# Mutating a nanobody against an Agrobacterium TipAS protein

The target is a TipAS antibiotic-recognition domain-containing protein from Agrobacterium.

Target sequence: MRRWENGEIVEIEPPAPPEPSPTITDYENAIQNLVDSTARERQFRDGVTLASYTASTKPKWAAEAQAFVAWRDNVWFYAYGELDKVQAGHRPQPTVEQFLDEIARIAWPVA

Starting nanobody, numbered sequentially like the target: QVQLQESGGGTVQPGGSLKLSCSAAPESAFGPNAMGWFRQAPGQEREFVAGIYFISGITYYADSVKGRFTISRDNAMNAVYLQMNSVKAEDTAVYYCAAALGGRGSWESESYYYWGQGTQVTVSS

Structure prediction before any mutation:
């Protein structure tokens, strides 16, 4: 884009397009990544794998799986509750990073 | 539910340094997403000092302590530390550790649901 200023032609860079706001899918993907990486802290492949151990005959694995399931259920309950508030206009829309900071961390059972 | 244990309080000369520690002992499957420090001097309201989010590591400071105090975290220990440098007489207070177990944290005390017993910091000549 060009315009005339002070007796000369000046090249004007057009404004950058605004960054798109996160979509519901963006939050869901970030939450799923958090859930799966949390399972990997205890050397399980992913959240589905760890959740399958709730009735394990190994007490350590069963305890870890039960804590994980309780935490994971709370994470999704919180996440969708807050996203409903965002869609209803009852809270400002967070960035994905801000939203992840709102998630309670897991407390693993003591061995 | 979480139990908070503070340590490191004491007497220090103006211009000196002191490090406060606080560890969280979760009593459920939930640990803190945010922890921070507040302080209360005699006859004053409790005021925010510093806070940190565990996931991002983003920190917040009251204007009165910026550049002098540093908050840090140890995610594995569920702990936070307050390094107090260049202390002033005005820093004399009981320092309280605070924690949240989820939700939108802030520098306001209403964002924190769990509190330590407090540790005295006294700055005197």

All structures and changes in binding below are predictions, not measurements.

## S56Y

Would you keep the S56Y mutant or drop it? Drop it; predicted binding suffers badly against the starting design, our first incumbent.

In the binder's CDR2 loop, Ser56 rests against target Glu97 and hydrogen-bonds to target Asp101 through both backbone and side chain. With tyrosine, no reliable pose emerges. The ring probably cannot fit where a small hydroxyl reaches the acid.

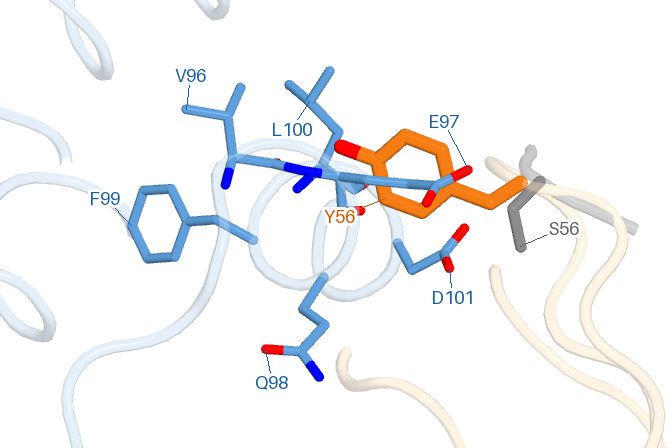
S56Y laid onto the incumbent's pose near target Glu97 and Asp101, with the old side chain gray, the new one orange and target residues blue. The close-ups each come from a single predicted structure, whose polar contacts are dashed; only those that persist from model to model count as bonds in the text.

## L101I/G102S

Would L101I/G102S be a stronger or a weaker candidate for binding? Weaker, the prediction says.

Both CDR3 residues originally just graze the target around Ala104. Binder Ile101 remains peripheral, while Ser102 settles against that alanine. Binder Phe30 also gains contact with target Ala70, and binder Asn33 bonds to the backbone of target Glu102. These gains do not explain the decline, and neither mutation can be singled out.

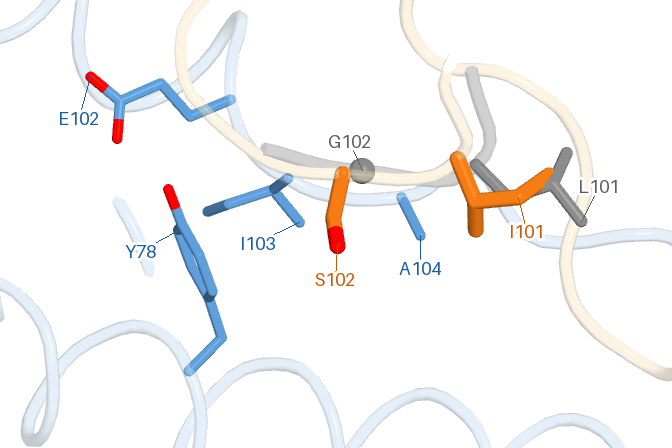
L101I/G102S beside target Glu102, Ile103 and Ala104.

## Y53S

Does Y53S make the binder less sticky toward the target? Yes, it is predicted to be far less sticky.

Tyr53 in CDR2 lies against target Asp101, and the serine mutant has no dependable pose. Serine retains a hydroxyl, so the broad ring is probably what matters.

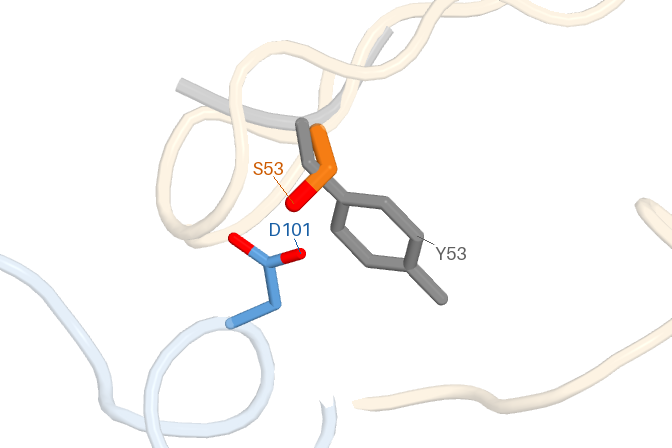
Y53S laid onto the incumbent's pose beside target Asp101.

## F54Q/G103V

Would you keep F54Q/G103V or drop it? Drop it; modelled binding falls sharply.

Binder Phe54 in CDR2 leans on target Arg105, while Gly103 in CDR3 makes a backbone-to-backbone hydrogen bond with target Glu102. The mutant cannot be placed with confidence. Glutamine gives up an aromatic face suited to arginine, and valine restricts a flexible backbone, so either could be responsible.

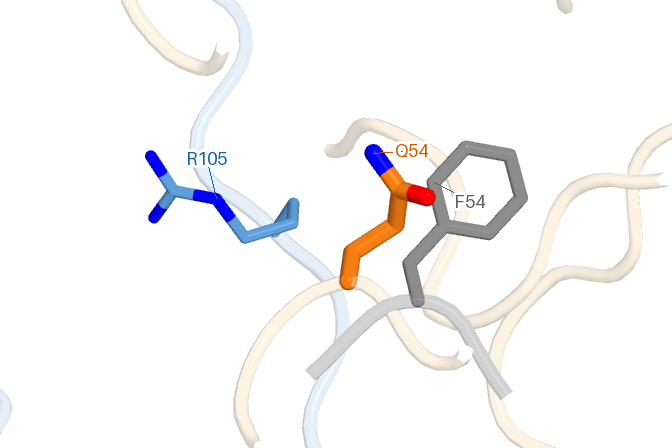
The F54Q site with target Arg105.

## G31A/L101P

Is G31A/L101P a stronger or a weaker candidate? Much weaker, by prediction.

The backbone of Gly31 in CDR1 bonds to that of target Arg105, whereas binder Leu101 only brushes target Ala104. No trustworthy pose remains. A methyl group might crowd the backbone pairing, or proline might reshape CDR3.

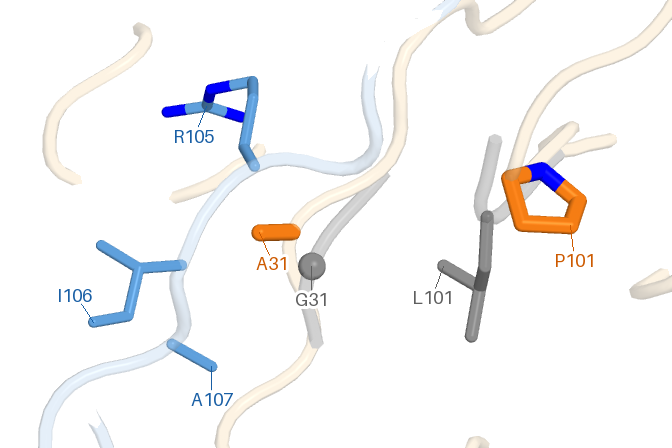
G31A/L101P laid onto the incumbent's pose, with target Arg105, Ile106 and Ala107.

## F54I

With F54I, does the binder become less sticky? Yes, its computed grip weakens.

Isoleucine still touches target Arg105, but the backbones of binder Pro32 and framework Asn75 lose their hydrogen bonds to that arginine. Binder Asn33 picks up contact with target Glu102. The flat phenylalanine ring may hold the arginine in place for its other partners better than a branched chain can.

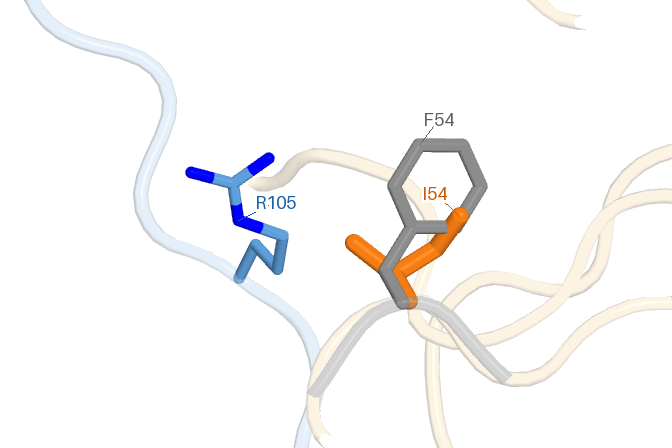
F54I next to target Arg105.

## S28A/N33V

Should you keep S28A/N33V or drop it? Drop it; binding is expected to suffer greatly.

In CDR1, Ser28 hardly reaches target Ala107, while the Asn33 side chain hydrogen-bonds to the backbone of target Asp101. The mutant yields no convincing pose. Valine cannot make that bond, which makes it the likelier cause, though the mutations are not separated.

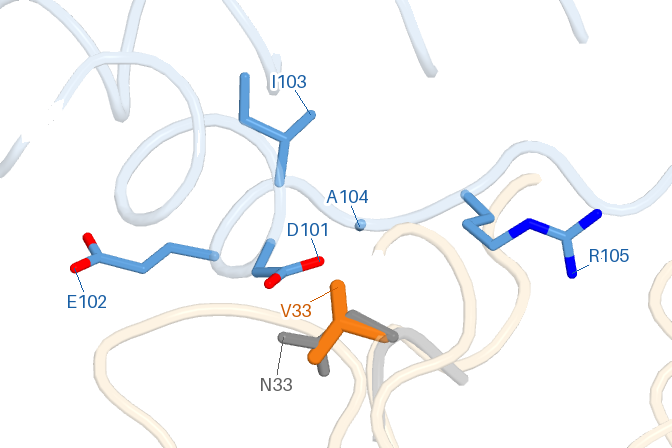
The N33V site along target residues Asp101 to Arg105.

## I55F

Would I55F be a stronger or a weaker candidate? Stronger, the prediction suggests, and it becomes the incumbent.

Ile55 in CDR2 only skims target Leu100, Asp101 and Ile103. Phenylalanine sits firmly against Leu100 and Asp101. Its longer, broader side chain probably covers a partly hydrophobic helix surface that isoleucine leaves underused.

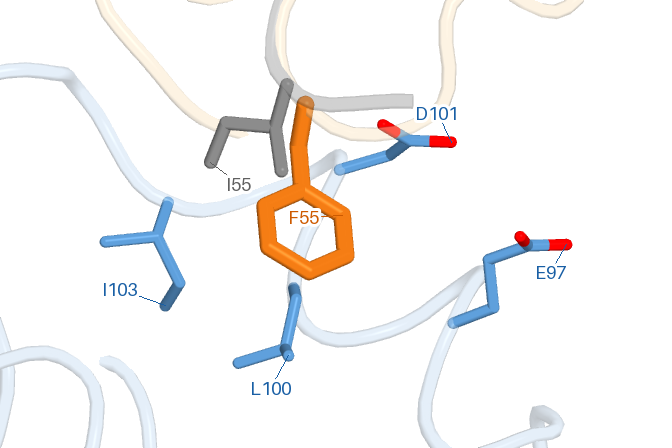
I55F among target Glu97, Leu100, Asp101 and Ile103.

## F30W/R104K

Does adding F30W/R104K make the incumbent less sticky? Yes, less sticky in the model.

Phe30 in CDR1 lies against target Trp71 and Asn74; tryptophan keeps Asn74 but trades Trp71 for Ala104. In CDR3, Arg104 touches target Arg91 and Glu102. Lysine keeps Glu102 and adds a backbone hydrogen bond to target Tyr78, but it no longer rests on Arg91, although their positive charges stay close. This mutant alone cannot apportion the loss.

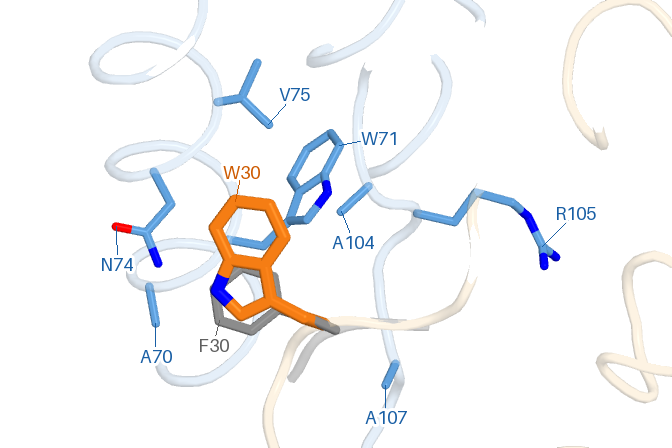
The F30W site with target Trp71, Asn74 and Ala104.

## G31Y

Would you keep G31Y or drop it? Drop it; predicted binding collapses.

With tyrosine replacing binder Gly31, whose backbone pairs with target Arg105, there is no credible pose. Together with the earlier alanine-containing mutant, this suggests that the position needs glycine's lack of bulk or its backbone freedom.

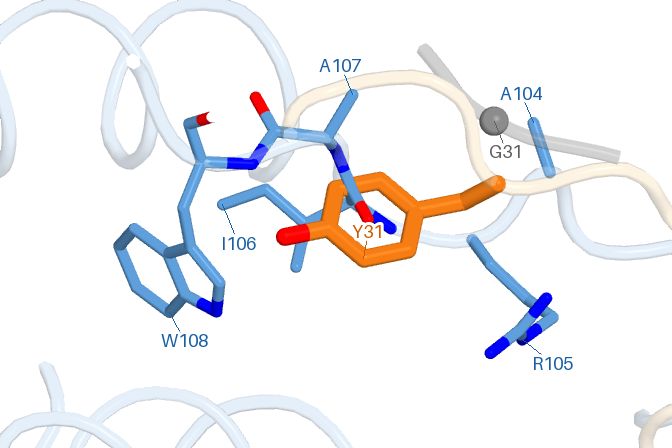
G31Y laid onto the incumbent's pose near target residues Ala104 to Trp108.

## Y53N

Is Y53N the stronger or the weaker candidate? Far weaker, as computed.

Asparagine could in principle hydrogen-bond to target Asp101, on which binder Tyr53 rests, yet the complex gets no reliable placement. As with serine, a small polar group seems a poor substitute for the ring.

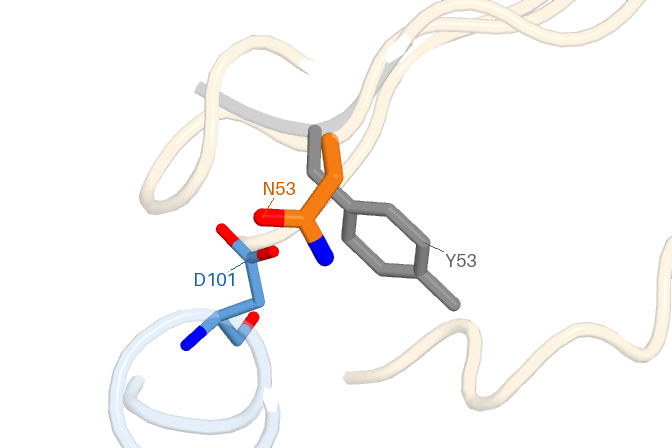
Y53N laid onto the incumbent's pose next to target Asp101.

## F30W

Does F30W by itself leave the binder less sticky? Yes, predicted binding again declines.

Binder Trp30 once more touches target Asn74 and Ala104 but loses Trp71. The larger ring probably cannot sit as phenylalanine does against this helix. That could account for the F30W/R104K result, leaving the lysine's own effect unknown.

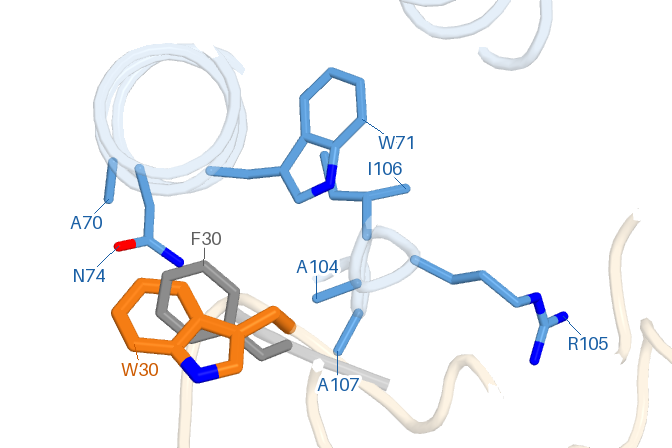
F30W near target Trp71, Asn74 and Ala104.

## S56K

Would you keep S56K or drop it? Drop it; modelled binding is far poorer.

Lysine looks attractive beside the target's acidic Glu97 and Asp101, but no dependable pose results. Opposite charge apparently cannot make up for the close fit and hydrogen bonding of binder Ser56.

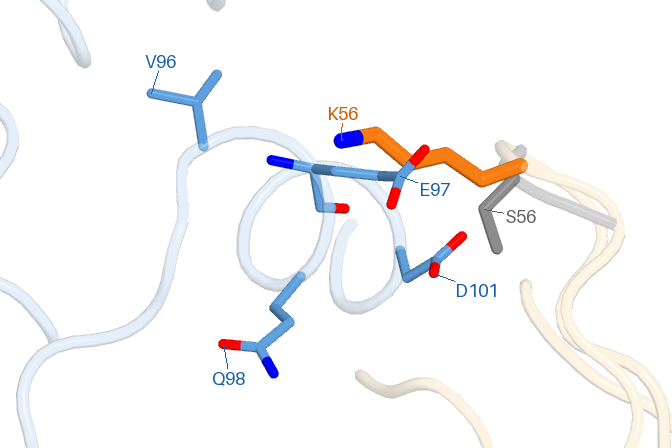
S56K laid onto the incumbent's pose by target Glu97 and Asp101.

## A29V/I58R

Would A29V/I58R be a stronger or a weaker candidate? Stronger, by prediction, so both mutations join I55F in the incumbent.

In CDR1, Val29 preserves alanine's contact with target Ala67 and its backbone bond to target Ala107. In CDR2, Ile58 scarcely reaches target Glu97, whereas arginine forms salt bridges with Glu97 and Asp101. The arginine plausibly drives the gain, engaging these acids from a position with room for a long side chain, but neither mutation is tested alone.

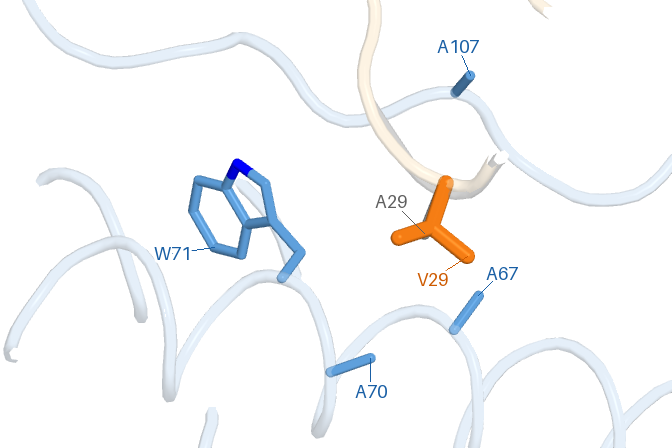
The A29V site with target Ala67, Ala70, Trp71 and Ala107.

## F30L

With F30L, does the binder become less sticky? No, it is predicted to be about equally sticky, and the incumbent keeps phenylalanine.

Binder Phe30 now contacts target Trp71, Asn74 and Ala104, and leucine touches the same residues. Binder Val29 also gains contact with target Ala70. The site seems to need a hydrophobic side chain of moderate size, aromatic or not.

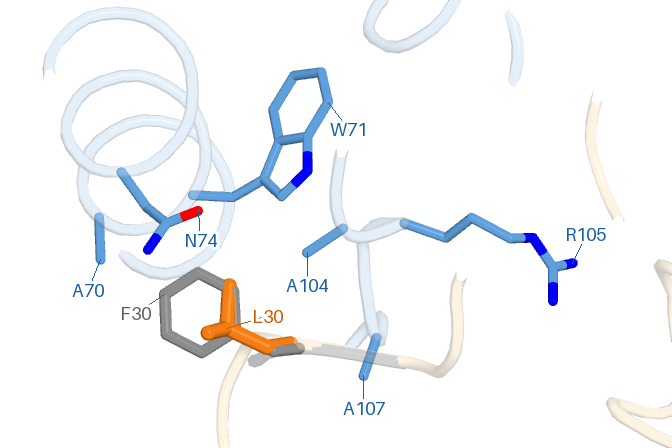
F30L among target Trp71, Asn74 and Ala104.

## S56N

Would you keep S56N or drop it? Drop it; computed binding drops steeply.

The nanobody adopts a different pose. Binder Asn56 leaves serine's partners, target Glu97 and Asp101, to touch target Tyr78 and bond to the backbone of target Glu102. Even a modestly larger polar group seems incompatible with the original fit.

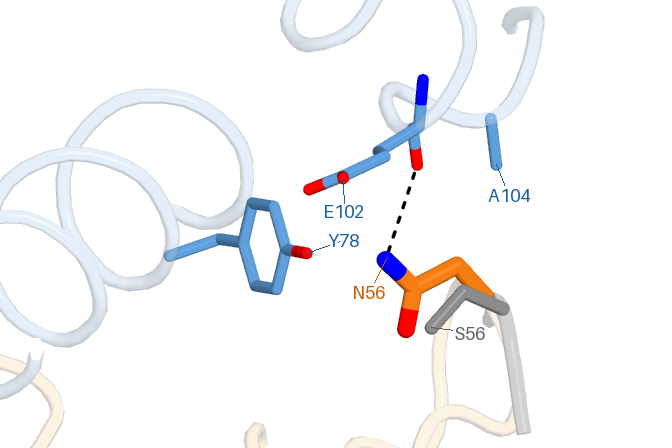
S56N, with the old binder laid onto the new pose, near target Tyr78, Glu102 and Ala104.

## P32K/Y53N

Is P32K/Y53N a stronger or a weaker candidate? Much weaker, the model indicates.

The backbone of Pro32 in CDR1 bonds to target Arg105, and binder Tyr53 rests on target Asp101. The mutant has no convincing pose. Lysine might loosen the loop or repel the arginine, but Y53N alone already loses the pose, so P32K cannot be judged.

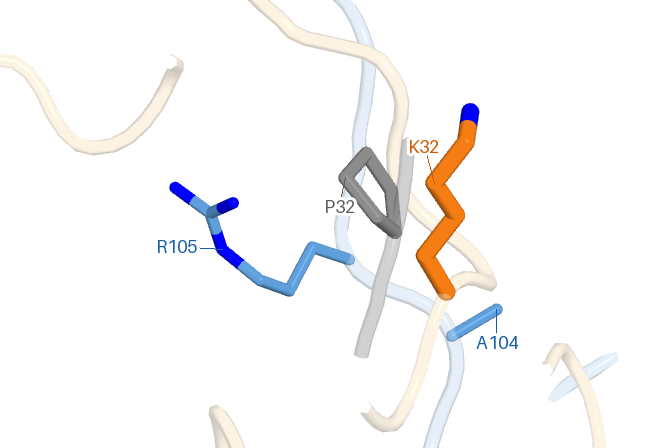
The P32K site laid onto the incumbent's pose, with target Ala104 and Arg105.

## What the predictions favor

The best design carries A29V/I55F/I58R. Its predicted binding is far better than the starting design's, and its interface is modelled with confidence.

Final sequence: QVQLQESGGGTVQPGGSLKLSCSAAPESVFGPNAMGWFRQAPGQEREFVAGIYFFSGRTYYADSVKGRFTISRDNAMNAVYLQMNSVKAEDTAVYYCAAALGGRGSWESESYYYWGQGTQVTVSS

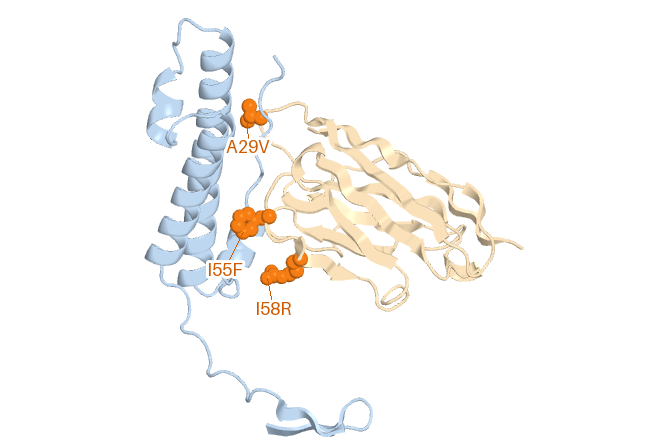
The whole final complex, with the target pale blue, the binder pale orange and side chains that differ from the start as orange spheres.

Around target Glu97, Leu100 and Asp101, the predictions favor a CDR2 with aromatic rings at 53 and 55, a small serine at 56 and, probably, arginine at 58. Binder Asn33 adds a hydrogen bond to the backbone of that aspartate.

At target Arg105, they favor binder Gly31 for backbone pairing and Phe54 for a flat surface, supported by hydrogen bonds from Pro32 and framework Asn75 and Asn78. Against target Trp71 and Asn74, binder position 30 takes phenylalanine or leucine. Binder Pro26 and Val29 meet target Ala107, and CDR3's Gly103 and Arg104 meet target Glu102, though their individual worth is untested.

In the binder, the predictions argue against enlarging Gly31 or Ser56, swapping Tyr53 for a small polar residue, putting isoleucine at 54 or using tryptophan at 30. The predicted gains come with mutants that extend loosely touching CDR2 side chains while preserving the existing hydrogen bonds.